# Changing a minibinder against a Sphingomonas DUF2188 protein

The target is a DUF2188 domain-containing protein from Sphingomonas.

Target sequence: MADYKLYCLDRNGRIARRHDIVAEDDAAAVAIGRKIDPAVSCELWSGSRKVALLPAGGEPVLVNPPQPKSA

Starting binder sequence: SDDAEELFNKTIDFLADNGVAKKTAKKLKKMFRKAKKSKRARRKAKRELRRLLRALRGDPNYEDMKNAIEDALEAVDALDQ

Folding the sequences together gives this model.
Amino acid sequence: MADYKLYCLDRNGRIARRHDIVAEDDAAAVAIGRKIDPAVSCELWSGSRKVALLPAGGEPVLVNPPQPKSA
Amino acid sequence: SDDAEELFNKTIDFLADNGVAKKTAKKLKKMFRKAKKSKRARRKAKRELRRLLRALRGDPNYEDMKNAIEDALEAVDALDQ
């Protein structure tokens, strides 16, 4: 289980709301997050790592997937 | 990483949108940029964030502001552990 934060944004891209999510992994967190406020564009974060973009009415986009190292 | 700076800046923008002085927000953003290379600036940024948290008690948006400050502190901690 891991802690995630969902930041739902206003039309200027500023944080309007924050939701706490607990999920097994990134994919589970995305599934939960897209159901919280699907009419609003949101960003999903794990600590200081941006996990996914959740556009209003669109498909989630994974961002910076976990990588063991940069080559 | 750039993610930590993005998180910090977004949370500081939230604070400024909710009553924190714009010059304080600007100072904090500058301190974060210096914190990437200076533990003094890192310590100052965390101290300012903690002082803001205490100053915000009783504000109607305290819980949201507290969450933003905690997220900003997490971004600073990501630089250092």
């Amino acid at each position: 289980m891991a802690d995630y934060k969902l930041y739902c944004l206003d039309r200027n891209g500023r944080i309007a709301r924050r939701h706490d999510i607990v999920a097994e992994d990134d994919a589970a967190a995305v599934a939960i997050g897209r159901k919280i406020d699907p009419a609003v564009s949101c960003e999903l974060w794990s600590g200081s790592r941006k996990v996914a973009l959740l556009p209003a009415g669109g498909e989630p986009v994974l961002v910076n997937p976990p990588q063991p190292k940069s080559a | 990483s750039d993610d930590a700076e993005e998180l910090f800046n977004k949370t500081i923008d939230f604070l400024a949108d909710n009553g924190v002085a714009k010059k304080t927000a600007k100072k904090l953003k500058k301190m974060f940029r210096k914190a990437k290379k200076s533990k003094r600036a890192r310590r100052k940024a965390k101290r300012e964030l903690r002082r803001l948290l205490r100053a915000l008690r009783g504000d109607p948006n305290y819980e949201d502001m507290k969450n933003a400050i905690e997220d900003a502190l997490e971004a600073v901690d990501a630089l250092d552990q």

Nothing here is measured: every structure and every effect on binding is a computed prediction.

## 1. F14P, D71F and E74R

How does this variant stack up against the starting design on predicted binding?

Result: Far behind it, with no reliable placement on the target. In the starting binder, Phe14 rests on target Ile15, Asp71 forms salt bridges with target Lys5 and Arg18, and Glu74 also pairs with that lysine. Proline probably disturbs binder helix 1, while the other changes strip helix 4 of acids facing a positive patch. Any of these could be responsible. The starting sequence remains the working design.

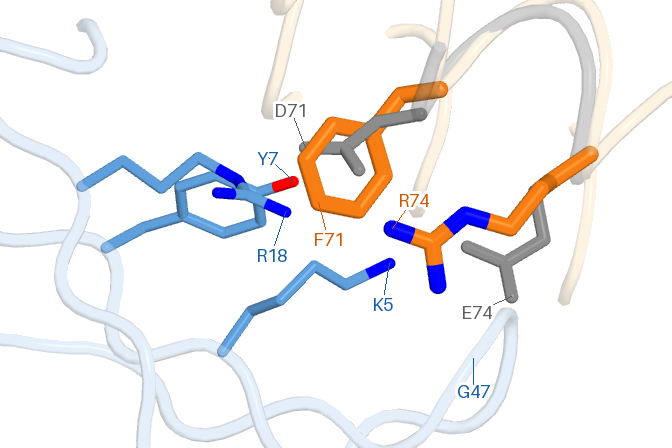
D71F and E74R laid onto the earlier pose near target Lys5, Tyr7 and Arg18, with old side chains gray, new ones orange and target residues blue. Each close-up shows one of several predicted models, with close polar atoms joined by dashes; only those that persist from model to model count as bonds in the text.

## 2. K10R

Is the K10R variant predicted to lose affinity for the target?

Result: No, predicted affinity is about the same. Binder Lys10 lies against target Ile15 and pairs with target Glu43. Arginine keeps the salt bridge and trades the Ile15 contact for a hydrogen bond to the backbone of target Gly13, but brings its positive charge near target Lys50. These effects may cancel, and the change is not kept.

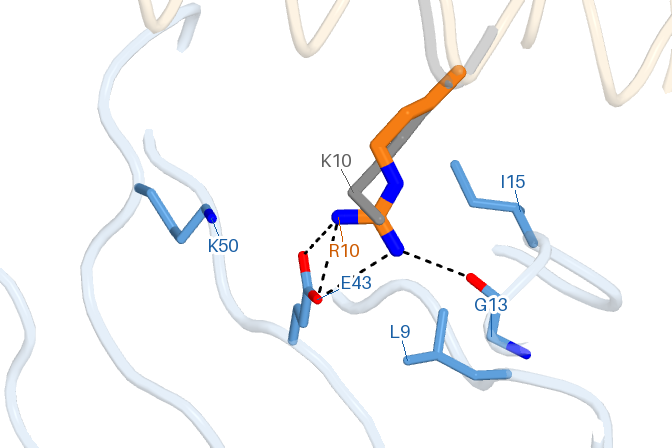
K10R with target Gly13, Ile15, Glu43 and Lys50.

## 3. A4L and L7A

Would this variant be expected to bind less well than the working design?

Result: Yes, far less well, and the model finds no dependable complex. Binder Leu7, in helix 1, nestles against target Tyr7, Trp45 and Ser48, whereas binder Ala4 only grazes that serine. Alanine at position 7 probably leaves the aromatic rings poorly covered, though crowding from the new Leu4 could also contribute.

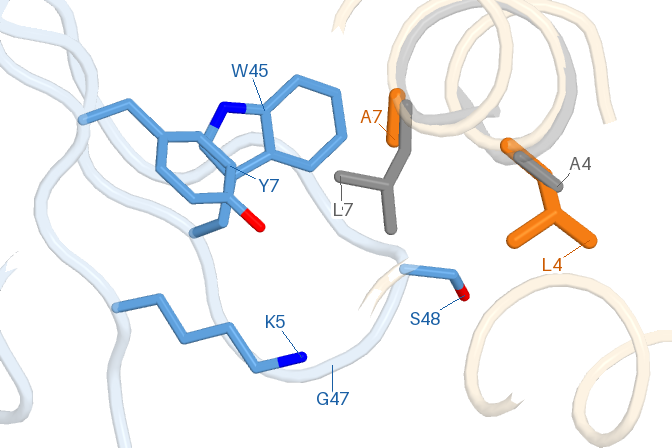
L7A and A4L with target Tyr7, Trp45 and Ser48.

## 4. K10N, D17Q and N67H

What verdict describes this variant's predicted effect on binding?

Result: Decline. The drop is large, and the binder's position becomes uncertain. Neutral amides cannot reproduce the salt bridges from binder Lys10 to target Glu43 and from binder Asp17 to target Arg14. Histidine also adds bulk where binder Asn67 meets target Arg18. These effects cannot be separated here.

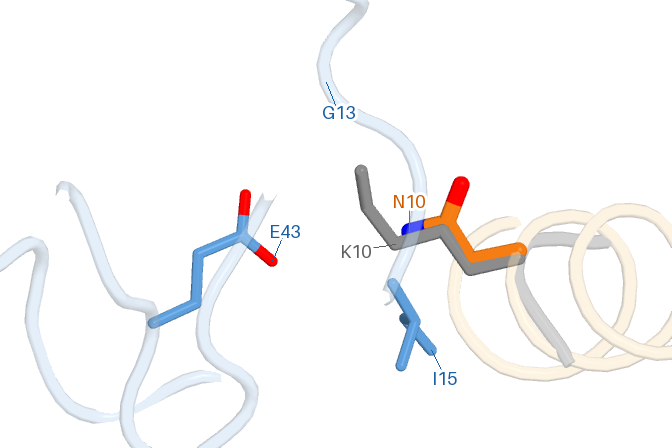
K10N laid onto the earlier pose, with target Gly13, Ile15 and Glu43.

## 5. N67G

How does the N67G variant compare with the working design on predicted binding?

Result: Far ahead of it. Binder Asn67, in helix 4, presses against target Arg18, while glycine hardly reaches it. Glycine usually destabilizes a helix, but removing the side chain here may give the arginine room and let the surfaces settle together. The contacts alone do not explain so large a gain, especially as binder Lys10 now approaches the like charge of target Lys50. N67G enters the working design.

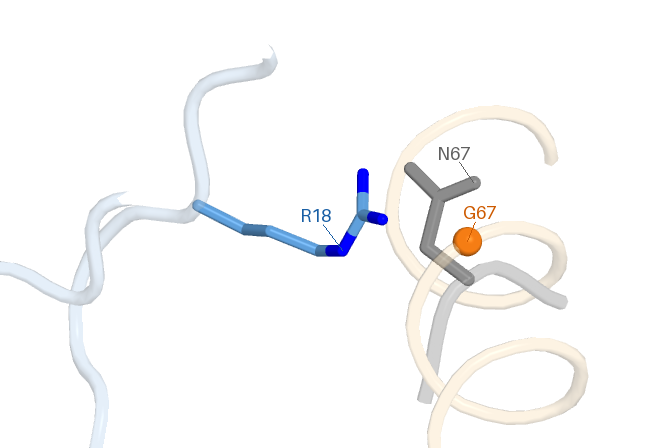
N67G beside target Arg18.

## 6. K10R, K44I and R54K

Does this variant lose affinity in the prediction?

Result: Yes, predicted affinity is lost. Binder Arg10 keeps the pairing with target Glu43 and adds a hydrogen bond to the backbone of target Gly13, but binder Asp3 slips off target Trp45. Binder positions 44 and 54, in helix 3, make no lasting contact with the target before or after. Since K10R alone is neutral in variant 2, an indirect effect from helix 3 is plausible. None of the changes is kept.

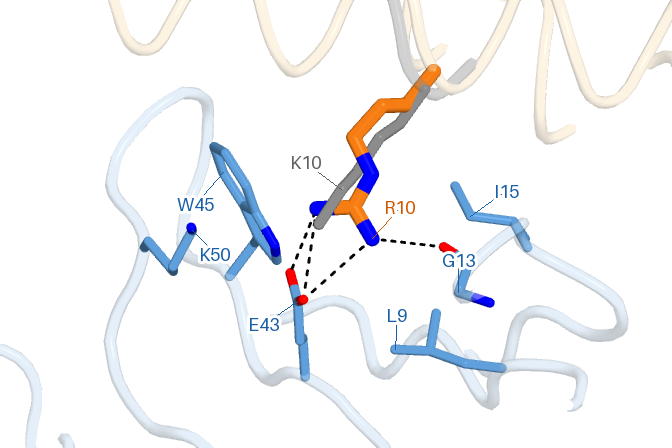
K10R with target Gly13, Glu43, Trp45 and Lys50.

## 7. K10E, D64W and G67Q

Would this variant be predicted to bind less well than the working design?

Result: Yes, much less well, with no convincing bound arrangement. Glutamate at binder position 10 would face the negative charge of target Glu43, turning attraction into repulsion. Binder Asp64 and Gly67 only brush target Arg18, and their larger replacements may crowd it. Charge, bulk or both could matter.

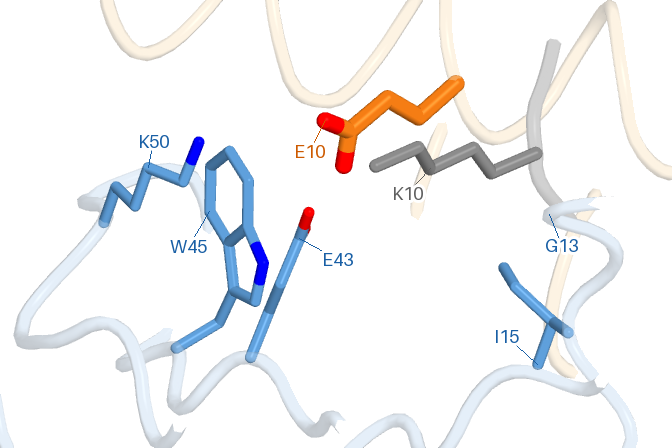
K10E with target Ile15, Glu43 and Lys50.

## 8. T11A, D17Q and G67W

What is this variant's computed effect on binding?

Result: Decline, and a steep one. Binder Ala11 loses threonine's light touch on target Tyr7 and Ile15. Binder Gln17 still lies against target Arg14 and hydrogen-bonds to the backbone of target Ile15, but the salt bridge is gone. Binder Trp67 leans on target Arg18 and hydrogen-bonds to it through its own backbone. The new contacts apparently cannot offset the lost ones, or the bulk at position 67 is itself a cost.

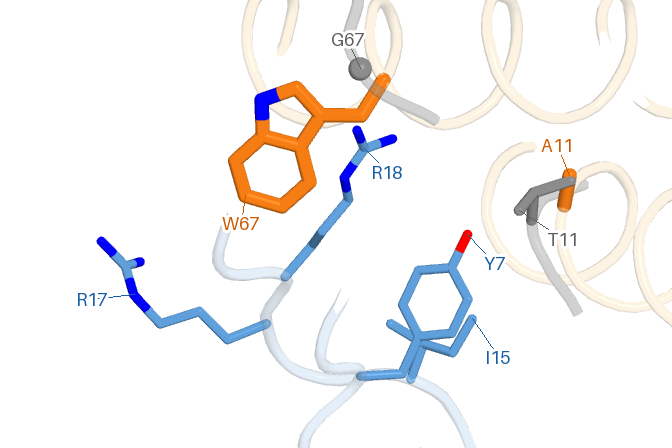
G67W and T11A with target Tyr7, Ile15 and Arg18.

## 9. R54K, D64E and A75L

Where does this variant stand against the working design on predicted binding?

Result: Ahead of it. In helix 4, binder Leu75 reaches target Ser48, a loop residue that alanine does not steadily touch. Binder Glu64 skims target Ala16 as well as Arg18, while binder Lys54 stays out of the interface. Elsewhere, binder Phe14 gains contact with target Ala16, and binder Leu7 leaves target Ser48. Longer side chains on helix 4 may extend the interface, though no single change can take the credit. All three are carried forward.

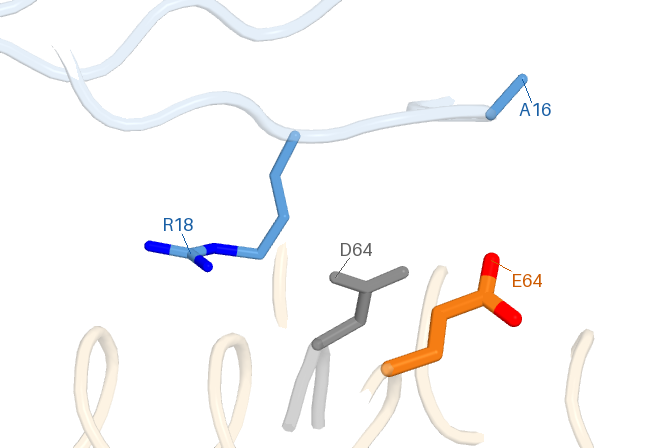
D64E with target Ala16 and Arg18.

## 10. L7Y and D13Q

Is this variant expected to lose affinity for the target?

Result: Yes, a great deal of predicted affinity is lost. Binder Tyr7 keeps leucine's contacts with target Tyr7 and Trp45 and extends to target Lys5 and Gly47. Binder residue 13 shifts from target Arg14 to Ile15. Meanwhile, binder Asp17 loses its salt bridge to target Arg14, and binder Asp3 leaves target Trp45. The larger ring may push helix 1 out of place, but D13Q could share the blame.

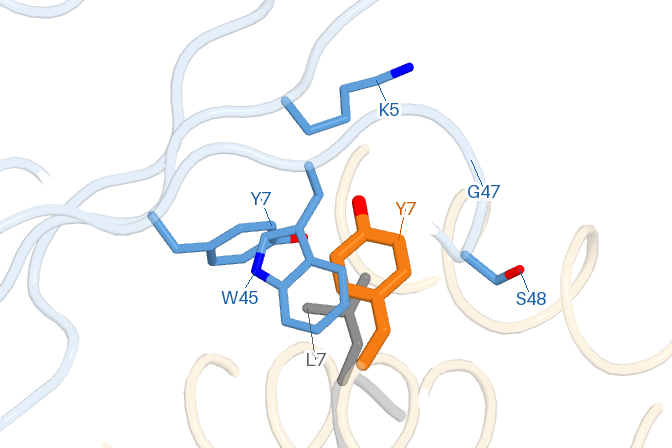
L7Y with target Lys5, Tyr7, Trp45 and Gly47.

## 11. K10R and K22P

Would this variant bind less well than the working design, according to the model?

Result: No, it is predicted to bind better. Binder Arg10 keeps the salt bridge to target Glu43 and gives up lysine's contact with target Ile15. Binder position 22, in helix 2, stays outside the interface. Elsewhere, binder Glu64 gains a salt bridge to target Arg17, and binder Glu6 moves away from target Trp45 and the like charge of target Glu43. Better charge pairing may explain the gain, which cannot be assigned to either change alone. Both join the working design.

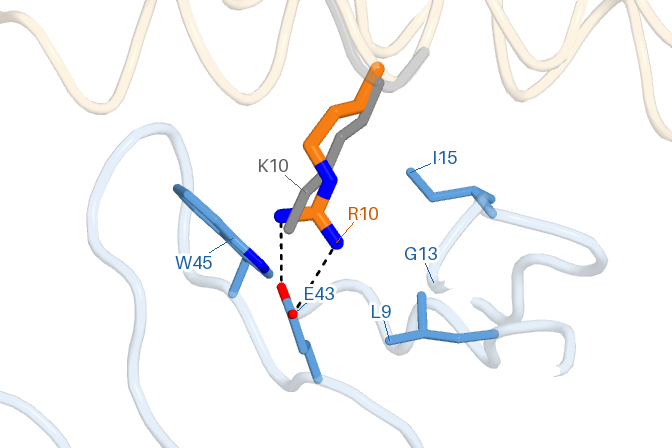
K10R with target Gly13, Ile15, Glu43 and Trp45.

## 12. R10L

Which word sums up the predicted binding consequence of R10L?

Result: Decline, by a wide margin. Binder Leu10 makes a hydrophobic contact with target Ile15 but cannot form arginine's salt bridge with target Glu43. Binder Glu6 also ends up near that acid again. This isolated change is the clearest sign that position 10 needs a positive charge.

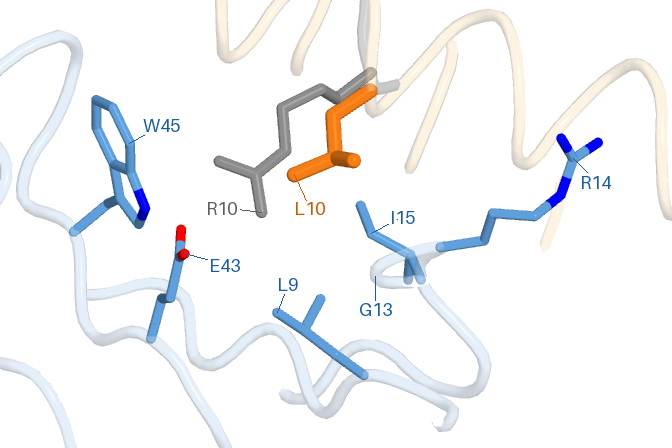
R10L with target Ile15, Glu43 and Trp45.

## 13. A4G and D71L

How does this variant stack up against the working design on modelled binding?

Result: Far behind it, and no trustworthy complex emerges. Binder Asp71 lies against target Lys5, hydrogen-bonds to target Tyr7 and pairs with target Arg18. Leucine is similar in shape but can make neither polar interaction. Glycine at binder position 4, beside target Ser48, may also loosen helix 1.

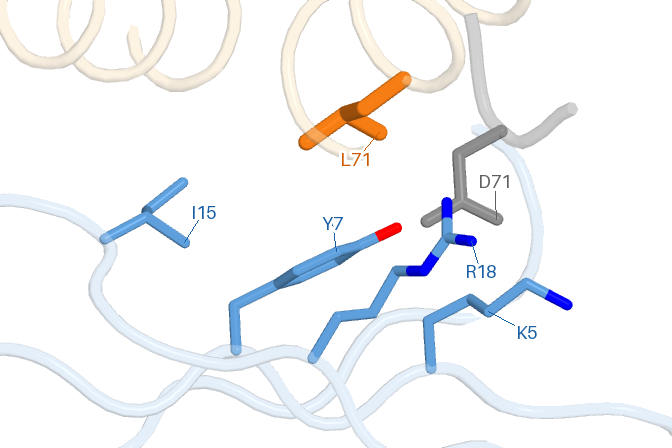
D71L with target Lys5, Tyr7 and Arg18.

## 14. D3K, L7W and D17R

Does this variant lose predicted affinity for the target?

Result: Yes, the predicted loss is large, and the model cannot place the binder reliably. Binder Asp3 and Leu7 both rest on target Trp45, and tryptophan may be too large for leucine's place. Arginine at binder position 17 would confront target Arg14, replacing a salt bridge with repulsion. The share of each change is unknown.

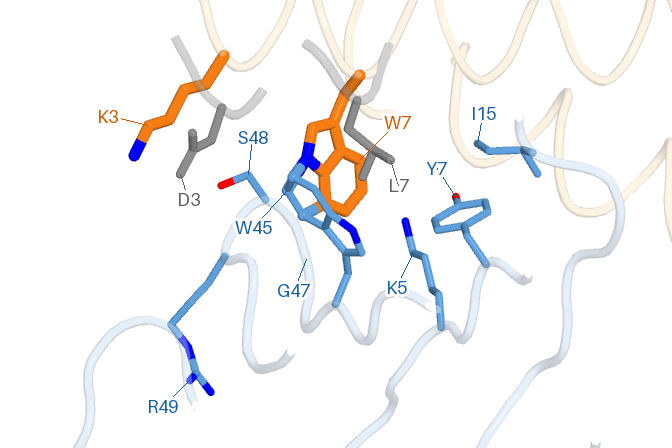
L7W and D3K with target Tyr7, Trp45 and Arg49.

## 15. D2P, R10K and E64D

Would this variant be expected to bind the target less well?

Result: Yes, less well. Binder Lys10 still pairs with target Glu43 and regains target Ile15, but binder Glu6 again approaches that negative charge. Binder Asp64 keeps the salt bridge to target Arg17 yet loses glutamate's hydrogen bond to the backbone of target Arg18. Binder position 2 has no persistent target contact either way. The shorter reach at positions 10 and 64 may be the cost, although an effect of proline cannot be excluded.

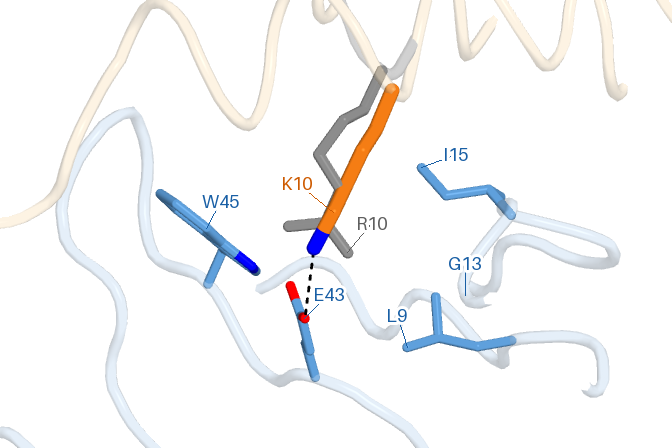
R10K with target Gly13, Ile15 and Glu43.

## 16. D17W and D71W

What does the model predict for this variant's binding?

Result: Decline. It is severe, and the binding geometry is left unresolved. Binder Asp17 and Asp71 pair with target Arg14 and Arg18 respectively. Tryptophans remove a charged anchor from each contacting helix and add bulk, which probably suits these polar sites poorly.

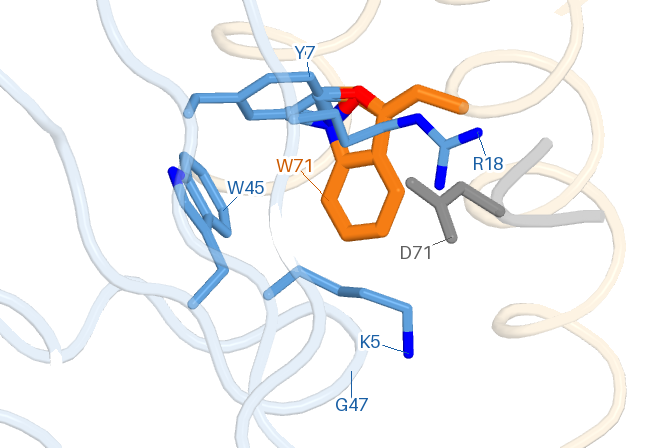
D71W with target Lys5, Tyr7 and Arg18.

## 17. T11I

How does the T11I variant fare against the working design on predicted binding?

Result: Roughly level. Binder Thr11 just brushes target Ile15, and isoleucine adds only a glancing contact with target Tyr7. The side chain seems too loosely engaged for extra hydrophobicity to help. The working design keeps threonine.

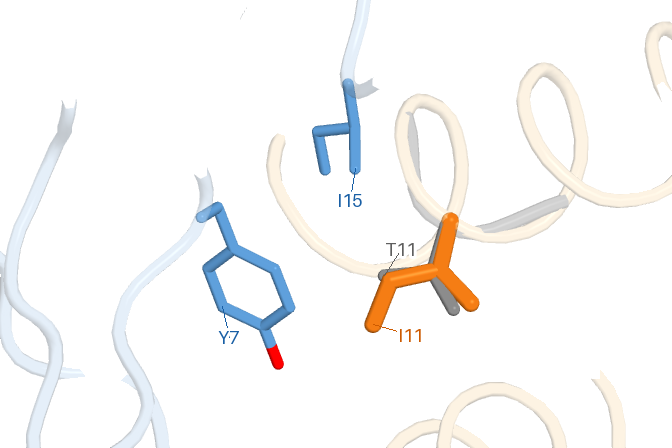
T11I with target Tyr7 and Ile15.

## 18. R51K and D71T

Is this variant predicted to lose affinity?

Result: Yes, predicted affinity falls. Binder Thr71 hydrogen-bonds to target Arg18 but lacks aspartate's salt bridge there and its contacts with target Lys5 and Tyr7. The salt bridges from binder Glu64 to target Arg17 and binder Glu74 to target Lys5 also disappear. Binder position 51, in helix 3, stays outside the interface, so D71T is the likelier cause, though it is not tested alone. Neither change is kept.

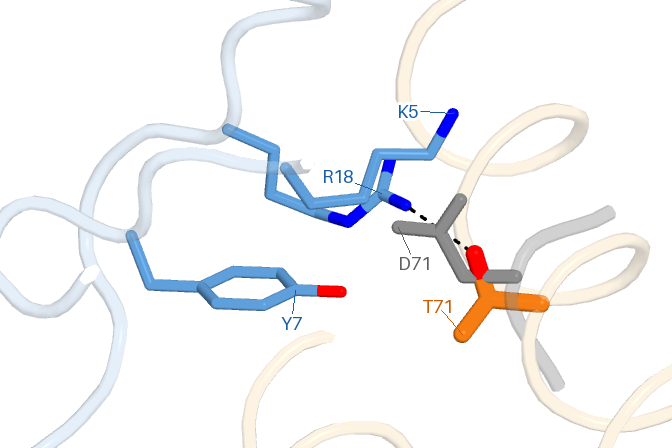
D71T with target Lys5, Tyr7 and Arg18.

## What this target wants from a binder

The best design overall is variant 11, which carries K10R, K22P, R54K, D64E, N67G and A75L. It is predicted to bind far better than the starting design, with a confidently modelled interface.

Final binder sequence: SDDAEELFNRTIDFLADNGVAPKTAKKLKKMFRKAKKSKRARRKAKRELRRLLKALRGDPNYEEMKGAIEDALELVDALDQ

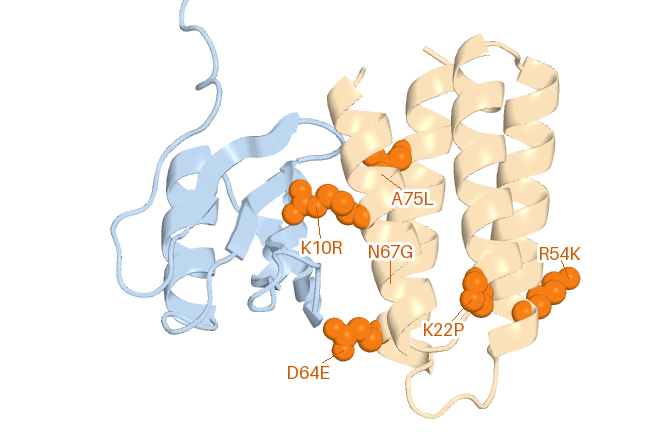
The final complex, with the target pale blue, the binder pale orange and side chains that differ from the start shown as orange spheres.

The predictions favor a small hydrophobic patch surrounded by complementary charges, presented by binder helices 1 and 4. On helix 1, Leu7 covers target Tyr7 and Trp45, and binder Phe14 covers target Ile15 and Ala16. Binder position 10 needs a positive side chain for target Glu43; both lysine and arginine serve, and arginine alone shows no clear advantage. Acids at binder positions 6 and 17 meet target Lys50 and Arg14.

On helix 4, the predictions favor acids facing the target's basic strands: binder Glu64 for target Arg17, binder Asp71 for target Arg18 and Tyr7, and binder Glu74 for target Lys5. Glycine at binder position 67 gives the only gain traced to a single change. Binder Leu75 adds contact with target Ser48, though its benefit is not isolated.

The predictions argue against removing or reversing the charges at binder positions 10, 17 and 71, putting larger side chains at 67, or replacing binder Leu7 with alanine or a large aromatic residue. Most of these warnings rest on combined changes, so the firmest lessons are to keep position 10 positive and position 67 small.